An arginine, long and positively charged, projects from a mostly helical patch of this bacterial ParA family protein, alongside a stretch of hydrophobic side chains. The binder is a nanobody directed at that patch. Every structure and binding effect described here is an in silico prediction, not a measurement.

Target sequence: MIIVVLSFKGGVAKTITAIHIAESLSKHRGRRVVLGDGDAIRTALNWYKRGLAANHNVGFTVFDGDEQPPDGFTDLVIDTPGNPNEVELTQLANAADFLIIPTSCSPAAIEATIQTLTQFNELTPDRYRVLLSLVPPRPSRRGERVQQALVQASIPTFTQAIQRRDCYLDAELSGCTVSMLSGKAAAGAAAEWESVGAELWKLTKSFR

Starting nanobody: EVQLVESGGGLVQAGGSLRLSCVASGIIIEKHIVAWYRQPPGNERDWVATIIVTLTGYADSVKGRFTVSRDNAKNTLYLQMNSLEPEDTATYYCWDDDSEIWGQGTLVTVSS

Predicted starting complex, target first:
């Protein structure tokens, strides 16, 4: 199946989302997952190369999105350039089986997401989920309030939000995922992605 | 220099209505996550409502009775409170999540 990760504003953890979704899919029996890096800076590809140099096995391969995908995959995750125009969004919606739309708690990110989804009526609620990312840690209630507002507006949203954590920087620099790090913060991050991944697996059953 | 000034509190009978205002300065409330909280006498502050761009969220205890809105031209947040109950008696606070600034509050007393 083809999973597209896209955003309508920068700074929403799009590449981190693509990486951890690819890892989640790769843990299912018989799945061979590839991640296509379409980001202008090739953040995922550079991360992957660092991981290979450190002998990390993340359970999937990353290829340059401008090149042909490797043969023999079961799942393709696409990390898009972000902020697609209407033509690009239509092409992505037609190519994808399912779309994941990370957004941060910032009003600008929420506004960009809502405006695009309201104007783009080709996606049915079963074809995408918004993922709330970079949620501030407690005692902030910002993530909870944004989540409640999205749900009350009937915007298809993952039940698990992804907290902002410093361990993502360590994972990025080391070329690994948060599931490969030690400590309570990394374990909490890994548990969040396990929850998102389980929901995604259920939502995408019809595309397998 | 962010300031939030609440007004419109007072004494009202149960079943009545009241509209609170929060005038903001030093921020543009349209571009912020802004909320209403309330503190009942002798209790902690409880979340009431949030507005984010065009989205609104409500605590279960006020859903259907309270409406949050804003006037971007006046840089003012509103809380329309209908079907008031004695349990709604509290000091109501405006909150800007981005600056983490509270207003000074406005007292609402709902009598039987």
């Amino acid at each position: 199946m083809i999973i597209v990760v896209l955003s309508f504003k920068g700074g929403v953890a799009k590449t981190i989302t693509a990486i951890h979704i690819a890892e989640s899919l790769s843990k299912h029996r018989g799945r061979r997952v590839v991640l296509g890096d379409g980001d202008a800076i090739r953040t995922a590809l550079n991360w992957y190369k660092r991981g290979l140099a450190a002998n990390h096995n993340v359970g999937f391969t990353v290829f340059d999105g401008d090149e042909q995908p490797p043969d023999g995959f079961t799942d393709l995750v696409i990390d898009t350039p972000g902020n697609p125009n209407e033509v690009e969004l239509t092409q992505l919606a037609n190519a994808a089986d399912f779309l994941i739309i990370p957004t941060s708690c910032s009003p600008a990110a929420i506004e960009a997401t809502i405006q695009t989804l309201t104007q783009f009526n080709e996606l049915t609620p079963d074809r995408y989920r918004v993922l709330l990312s970079l949620v501030p840690p407690r005692p902030s209630r910002r993530g909870e309030r944004v989540q409640q507002a999205l749900v009350q507006a009937s915007i298809p949203t993952f039940t698990q939000a992804i907290q902002r954590r410093d361990c993502y920087l360590d994972a990025e620099l080391s070329g690994c995922t948060v599931s490969m790090l030690s400590g309570k913060a990394a374990a909490g991050a890994a548990a969040e992605w396990e929850s998102v991944g389980a929901e995604l697996w259920k939502l995408t059953k019809s595309f397998r | 220099e962010v300031q939030l000034v609440e007004s419109g509190g007072g004494l009202v009978q149960a079943g009545g209505s009241l509209r609170l205002s929060c005038v903001a300065s030093g921020i543009i409330i349209e571009k912020h996550i802004v909320a209403w909280y309330r503190q009942p006498p002798g209790n902690e502050r409880d979340w009431v409502a949030t507005i984010i761009v065009t989205l609104t969220g409500y605590a279960d205890s006020v859903k259907g009775r309270f409406t949050v809105s804003r006037d971007n031209a006046k840089n003012t947040l509103y809380l329309q409170m209908n079907s008031l109950e004695p349990e709604d008696t509290a000091t109501y606070y405006c909150w800007d999540d981005d600056s983490e600034i509270w207003g000074q509050g406005t007292l609402v007393t709902v009598s039987s």

Numbering is sequential along each chain, not by an antibody scheme. Every residue named below 100 is the nanobody's, and every one above 100 is the target's. At the start, Asp97 and Asp98 of CDR3 form salt bridges with that arginine, Arg142, while CDR2 lies against the hydrophobic stretch. Each variant is made from, and compared with, the incumbent, the best design so far.

Lys31 in CDR1 only grazes Pro107. What does Lys31→Gly do?

Result: The variant performs on a par with the incumbent in silico and is not kept. Glycine also grazes Pro107, suggesting that the lysine side chain contributes little here.

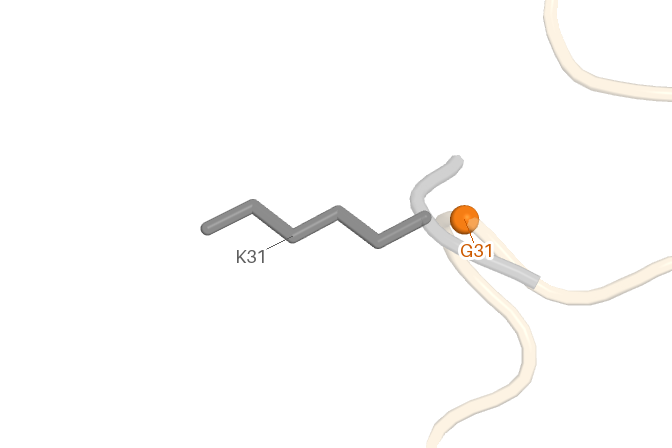
Lys31→Gly, with no target residue near enough to draw; close-ups show old side chains in gray, new ones in orange and target residues in blue. Throughout, dashed lines are the polar contacts of just the one model drawn; the text goes by what most predictions agree on, which may be fewer bonds.

Tyr58 in CDR2 makes a backbone hydrogen bond to Gln152. How does Tyr58→Trp compare?

Result: Predicted binding is about the same, so tyrosine stays. Tryptophan keeps the bond and adds packing against Gln152, but Ile52 loses Ile110, perhaps offsetting the gain.

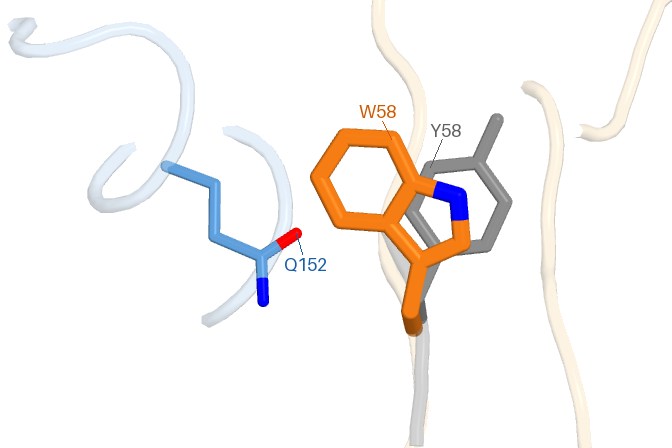
Tyr58→Trp beside the target's Gln152.

Thr56 in CDR2 brushes Ala149 and Gln152. What follows from Thr56→Asn?

Result: No real change in binding is expected, and the incumbent stands. Asparagine makes the same glancing contact, as might be expected at the edge of an interface.

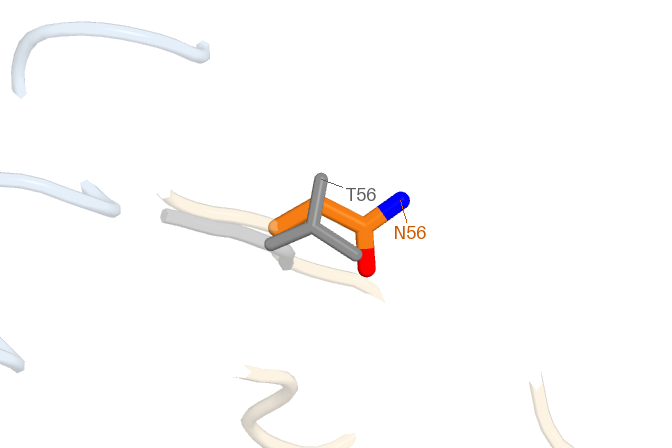
Thr56→Asn, with no target residue in drawing range.

Gly57 in CDR2 also lies lightly against Ala149 and Gln152. How does Gly57→Asp fare?

Result: This variant outperforms the incumbent in silico and replaces it. Aspartate packs against Gln148, Ala149 and Gln152, while framework Trp47 loses Gln148 and Tyr58 loses its hydrogen bond. The added packing may outweigh those losses in this particular design.

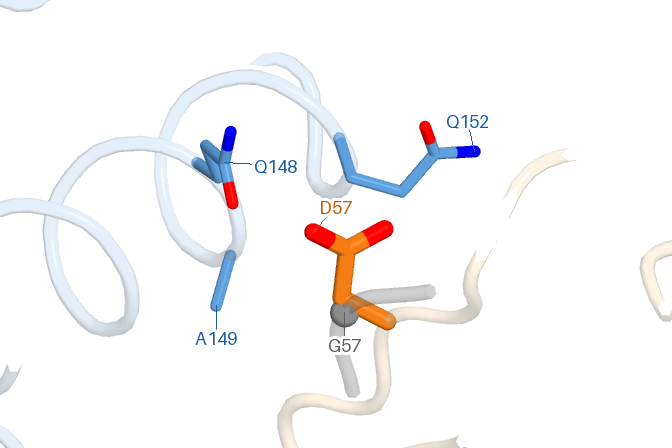
Gly57→Asp with the target's Gln148, Ala149 and Gln152.

Leu55 in CDR2 nestles against Ile114, Ala149 and Leu150. What happens with its isomer, in Leu55→Ile?

Result: The variant is expected to be a far weaker binder and is dropped. Isoleucine keeps Ile114 and Ala149 but trades Leu150 for Ala153, and Asp57 gains a hydrogen bond to Gln148. Isoleucine branches closer to the backbone, which probably suits this hydrophobic surface less well.

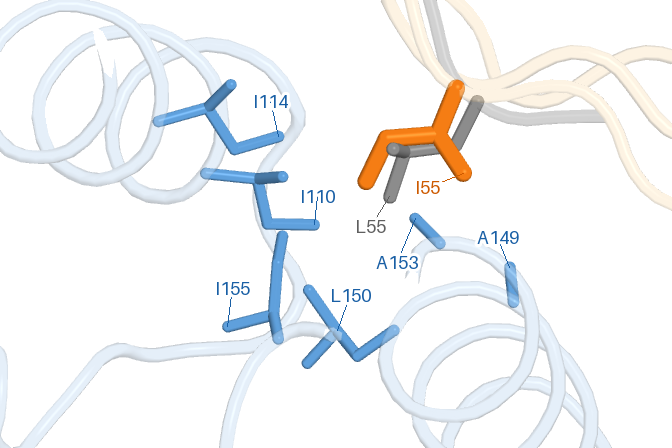
Leu55→Ile among target residues including Ile114, Ala149, Leu150 and Ala153.

In CDR1, Ile29 has no steady target contact, while Ile33 rests on Pro107 and Arg142. What do Ile29→Leu and Ile33→Leu do together?

Result: The pair outperforms the incumbent by a wide margin in silico, and both are carried forward. Leu29 still has no steady contact, and Leu33 keeps only Arg142. Ile52 shifts from Ile110 and Val146 to Pro107, and Val53 picks up Ile110. The loops may be seating better, though neither substitution can be credited alone.

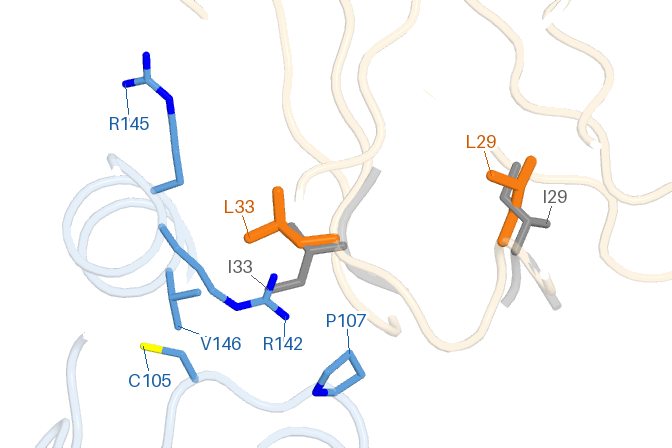
Ile29→Leu and Ile33→Leu, with target residues including Pro107 and Arg142.

Leu55 still contacts Ile114, Ala149 and Leu150, and Asp57 now lies against Gln148 and Ala149. What is the effect of Leu55→Trp with Asp57→Phe?

Result: Much weaker binding is predicted, and both are discarded. No reliable binding arrangement emerges. The aromatic rings may crowd the helices, but either substitution could be responsible.

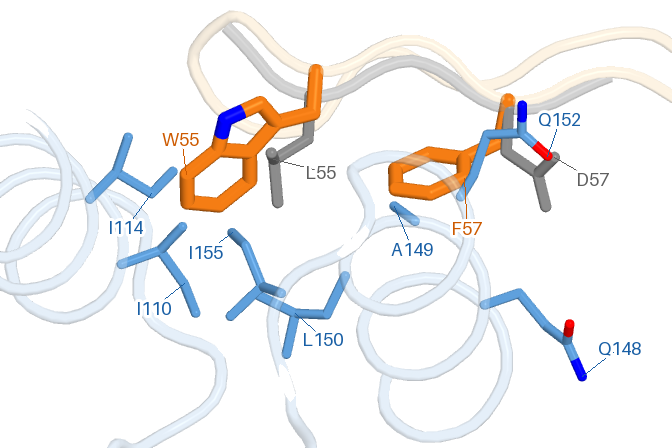
Leu55→Trp and Asp57→Phe laid onto the earlier pose, near target residues including Ile114, Gln148, Ala149 and Leu150.

With those same Leu55 contacts, how does Leu55→Ile fare now that CDR1 has changed?

Result: It underperforms in silico, so leucine remains. Isoleucine retains all of leucine's partners and adds Ala153, Lys31 gains packing and a salt bridge with Glu111, and Ile52 loses Pro107. Losing Leu150 therefore cannot be the whole explanation for isoleucine's deficit; side-chain shape is the likelier common cause.

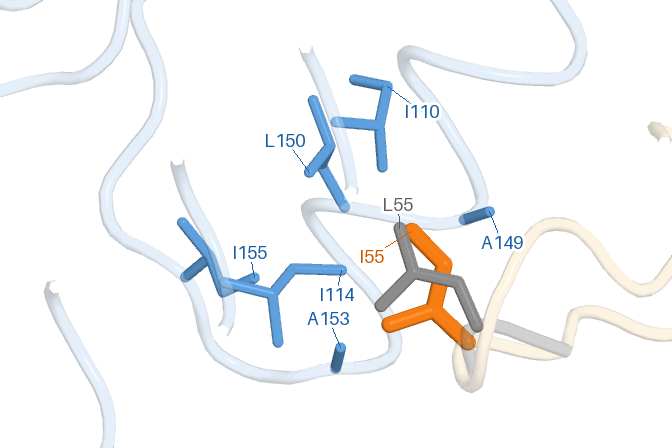
Leu55→Ile in the newer design, with target residues including Ile114, Ala149, Leu150 and Ala153.

Ile52 in CDR2 leans on Pro107. What comes of Ile52→Thr?

Result: A far weaker binder is expected, and the incumbent holds. The variant cannot be placed on the target with confidence. Threonine is smaller and carries a hydroxyl, plausibly a poor match for these largely nonpolar surroundings.

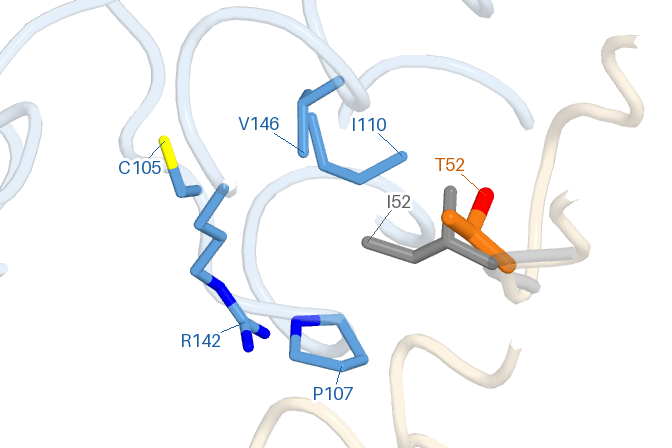
Ile52→Thr laid onto the earlier pose, near target residues including Pro107, Ile110 and Val146.

Asp97 in CDR3 both packs against Arg142 and pairs with its charge. How does Asp97→Glu compare?

Result: In silico it underperforms badly and is rejected. Glutamate keeps the packing but loses the salt bridge, and Asp57 loses Ala149. The extra methylene probably puts the carboxylate out of position, so the same charge is not enough.

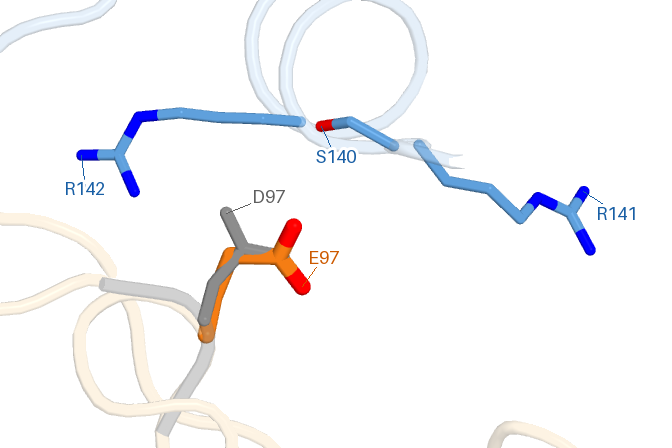
Asp97→Glu with the target's Ser140, Arg141 and Arg142.

Thr50 in CDR2 makes slight contact with Arg145. What does Thr50→Tyr do?

Result: Predicted binding falls steeply, and threonine is retained. The variant has no dependable pose. A light contact need not mean spare room, and the ring may be too large to fit against the helix.

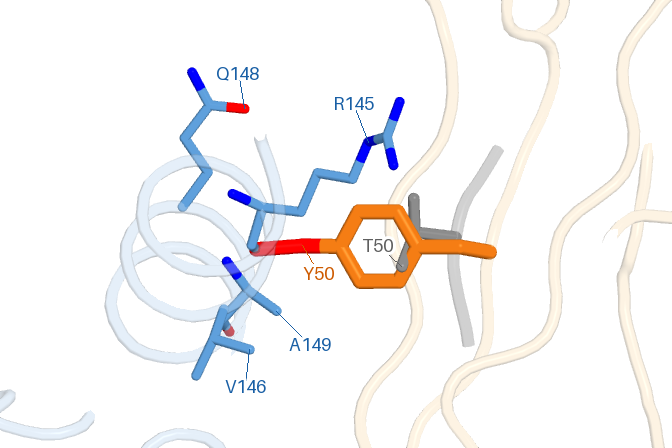
Thr50→Tyr near the target's Arg145, Val146, Gln148 and Ala149.

Asp57 sits against Gln148 and Ala149. What happens with Asp57→Gly, which restores the starting residue?

Result: The variant is expected to be a stronger binder and becomes the incumbent. Glycine only skims Ala149 and Gln152, but Trp47 regains Gln148, and Lys31 packs against Glu111 and forms a salt bridge with it. Ile52 loses Pro107. Aspartate was favored before the CDR1 substitutions and glycine after, so the preference seems to depend on context; the contacts do not fully explain why.

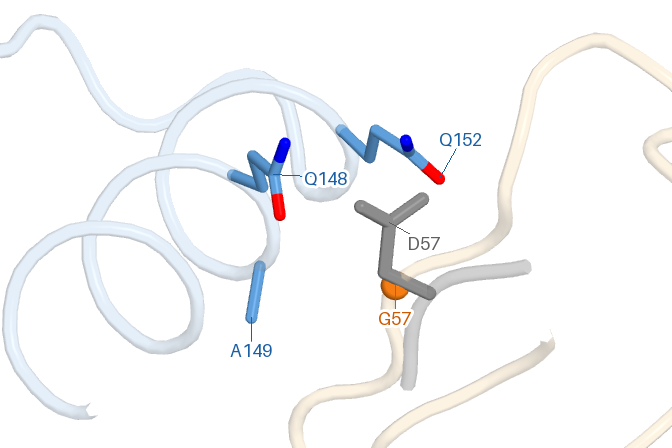
Asp57→Gly with the target's Gln148, Ala149 and Gln152.

Thr56 continues to brush Ala149 and Gln152. How does Thr56→Ile fare?

Result: It runs about level with the incumbent in silico and is not adopted. Isoleucine's contacts are equally faint. Thr50 gains packing on Arg145 and Ile52 on Pro107, while Lys31 leaves Glu111. Position 56 appears indifferent to polarity.

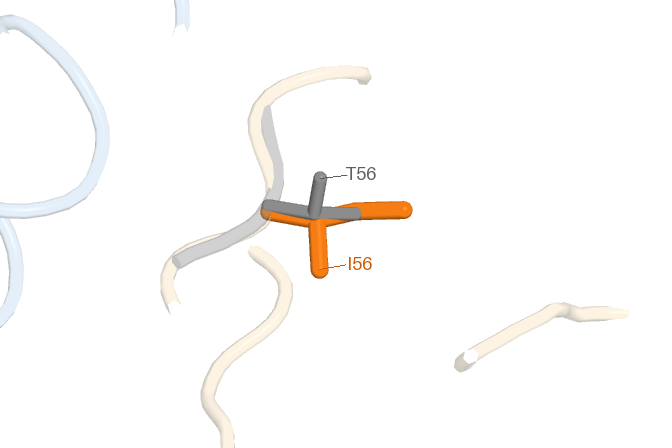
Thr56→Ile, with no target residue close enough to show.

Ile52 now makes only light contact with Cys105, Pro107, Ile110, Arg142 and Val146. What follows from Ile52→Glu?

Result: This variant is expected to be a much weaker binder and is set aside. Glutamate forms salt bridges with Arg142 and Arg145 and packs against the latter, but the nanobody adopts a different pose. As with threonine, a polar group here probably disturbs the hydrophobic fit, and the new ion pairs do not compensate.

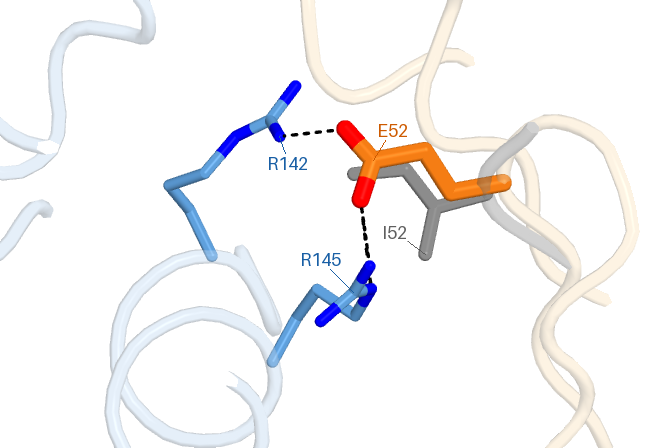
Ile52→Glu with the target's Arg142 and Arg145, the old binder laid onto the new pose.

Asp97 still has its packing and salt bridge with Arg142. What is the effect of Asp97→Trp?

Result: The variant severely underperforms in silico, leaving the incumbent in place. No trustworthy pose is found. Tryptophan can stack on arginine, but it removes the charge and adds bulk where a short acid seems to be needed.

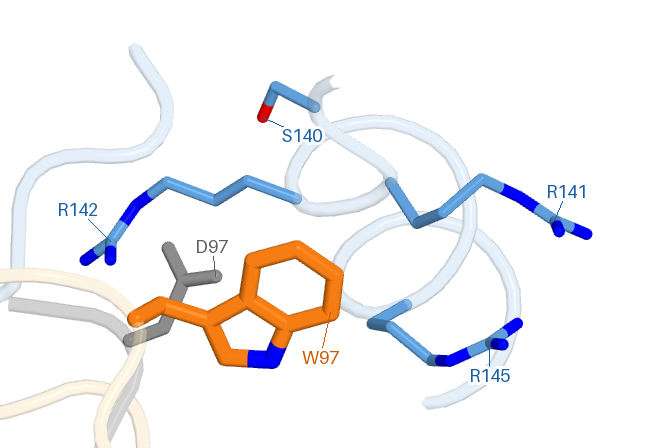
Asp97→Trp laid onto the earlier pose, near the target's Ser140, Arg141, Arg142 and Arg145.

Tyr58 again has its backbone hydrogen bond to Gln152. How does Tyr58→Ile compare?

Result: Expected binding is essentially unchanged, and tyrosine is kept. The bond survives, as it did with tryptophan, presumably because it does not rely on the side chain.

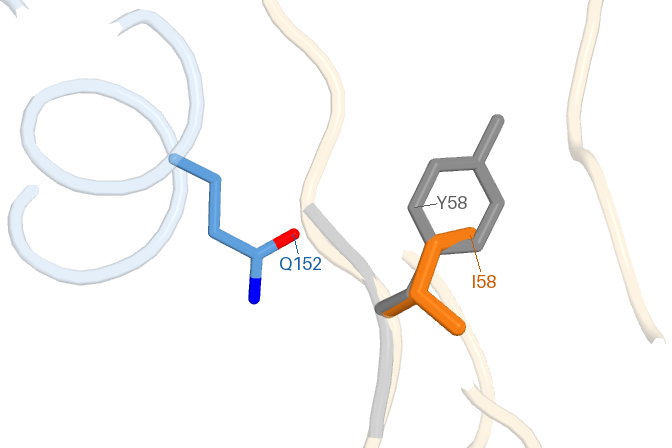
Tyr58→Ile beside the target's Gln152.

The best design overall differs from the start only by Ile29→Leu and Ile33→Leu. It is expected to be a far stronger binder than the starting nanobody, and its interface is modelled with confidence.

Final nanobody: EVQLVESGGGLVQAGGSLRLSCVASGIILEKHLVAWYRQPPGNERDWVATIIVTLTGYADSVKGRFTVSRDNAKNTLYLQMNSLEPEDTATYYCWDDDSEIWGQGTLVTVSS

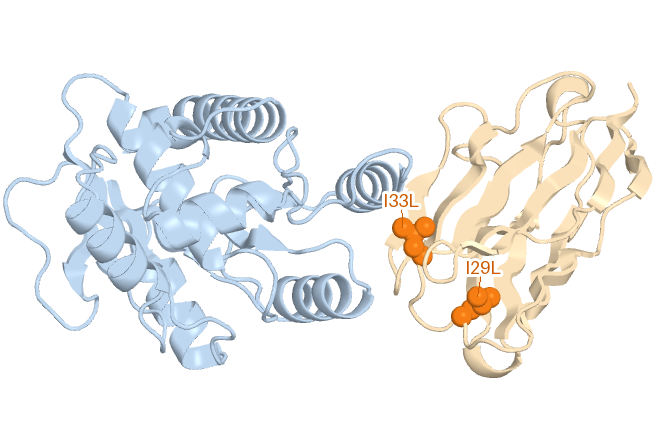
The final complex, with the target pale blue, the nanobody pale orange and side chains that differ from the start as orange spheres.

The predictions favor a binder that meets Arg142 with a short acid and covers the neighboring helices with well-fitted aliphatic side chains. Aspartate is preferred at 97, with Asp98 also bridging to the arginine and Leu33, introduced together with Leu29, packing against it. Leu55 covers Ile110, Ile114, Ala149 and Leu150, Val53 lies over Pro107, Ile110, Glu111 and Ile114, and position 52 favors nonpolar isoleucine even when its contacts are light. Trp47 rests on Arg145 and Gln148.

Positions 56 and 58 tolerate the alternatives tried, the Lys31 salt bridge to Glu111 appears dispensable, and glycine suits 57 once the CDR1 leucines are present. The predictions disfavor glutamate or tryptophan at 97, polar or charged residues at 52, isoleucine at 55, tyrosine at 50, and aromatic rings at 55 and 57 together.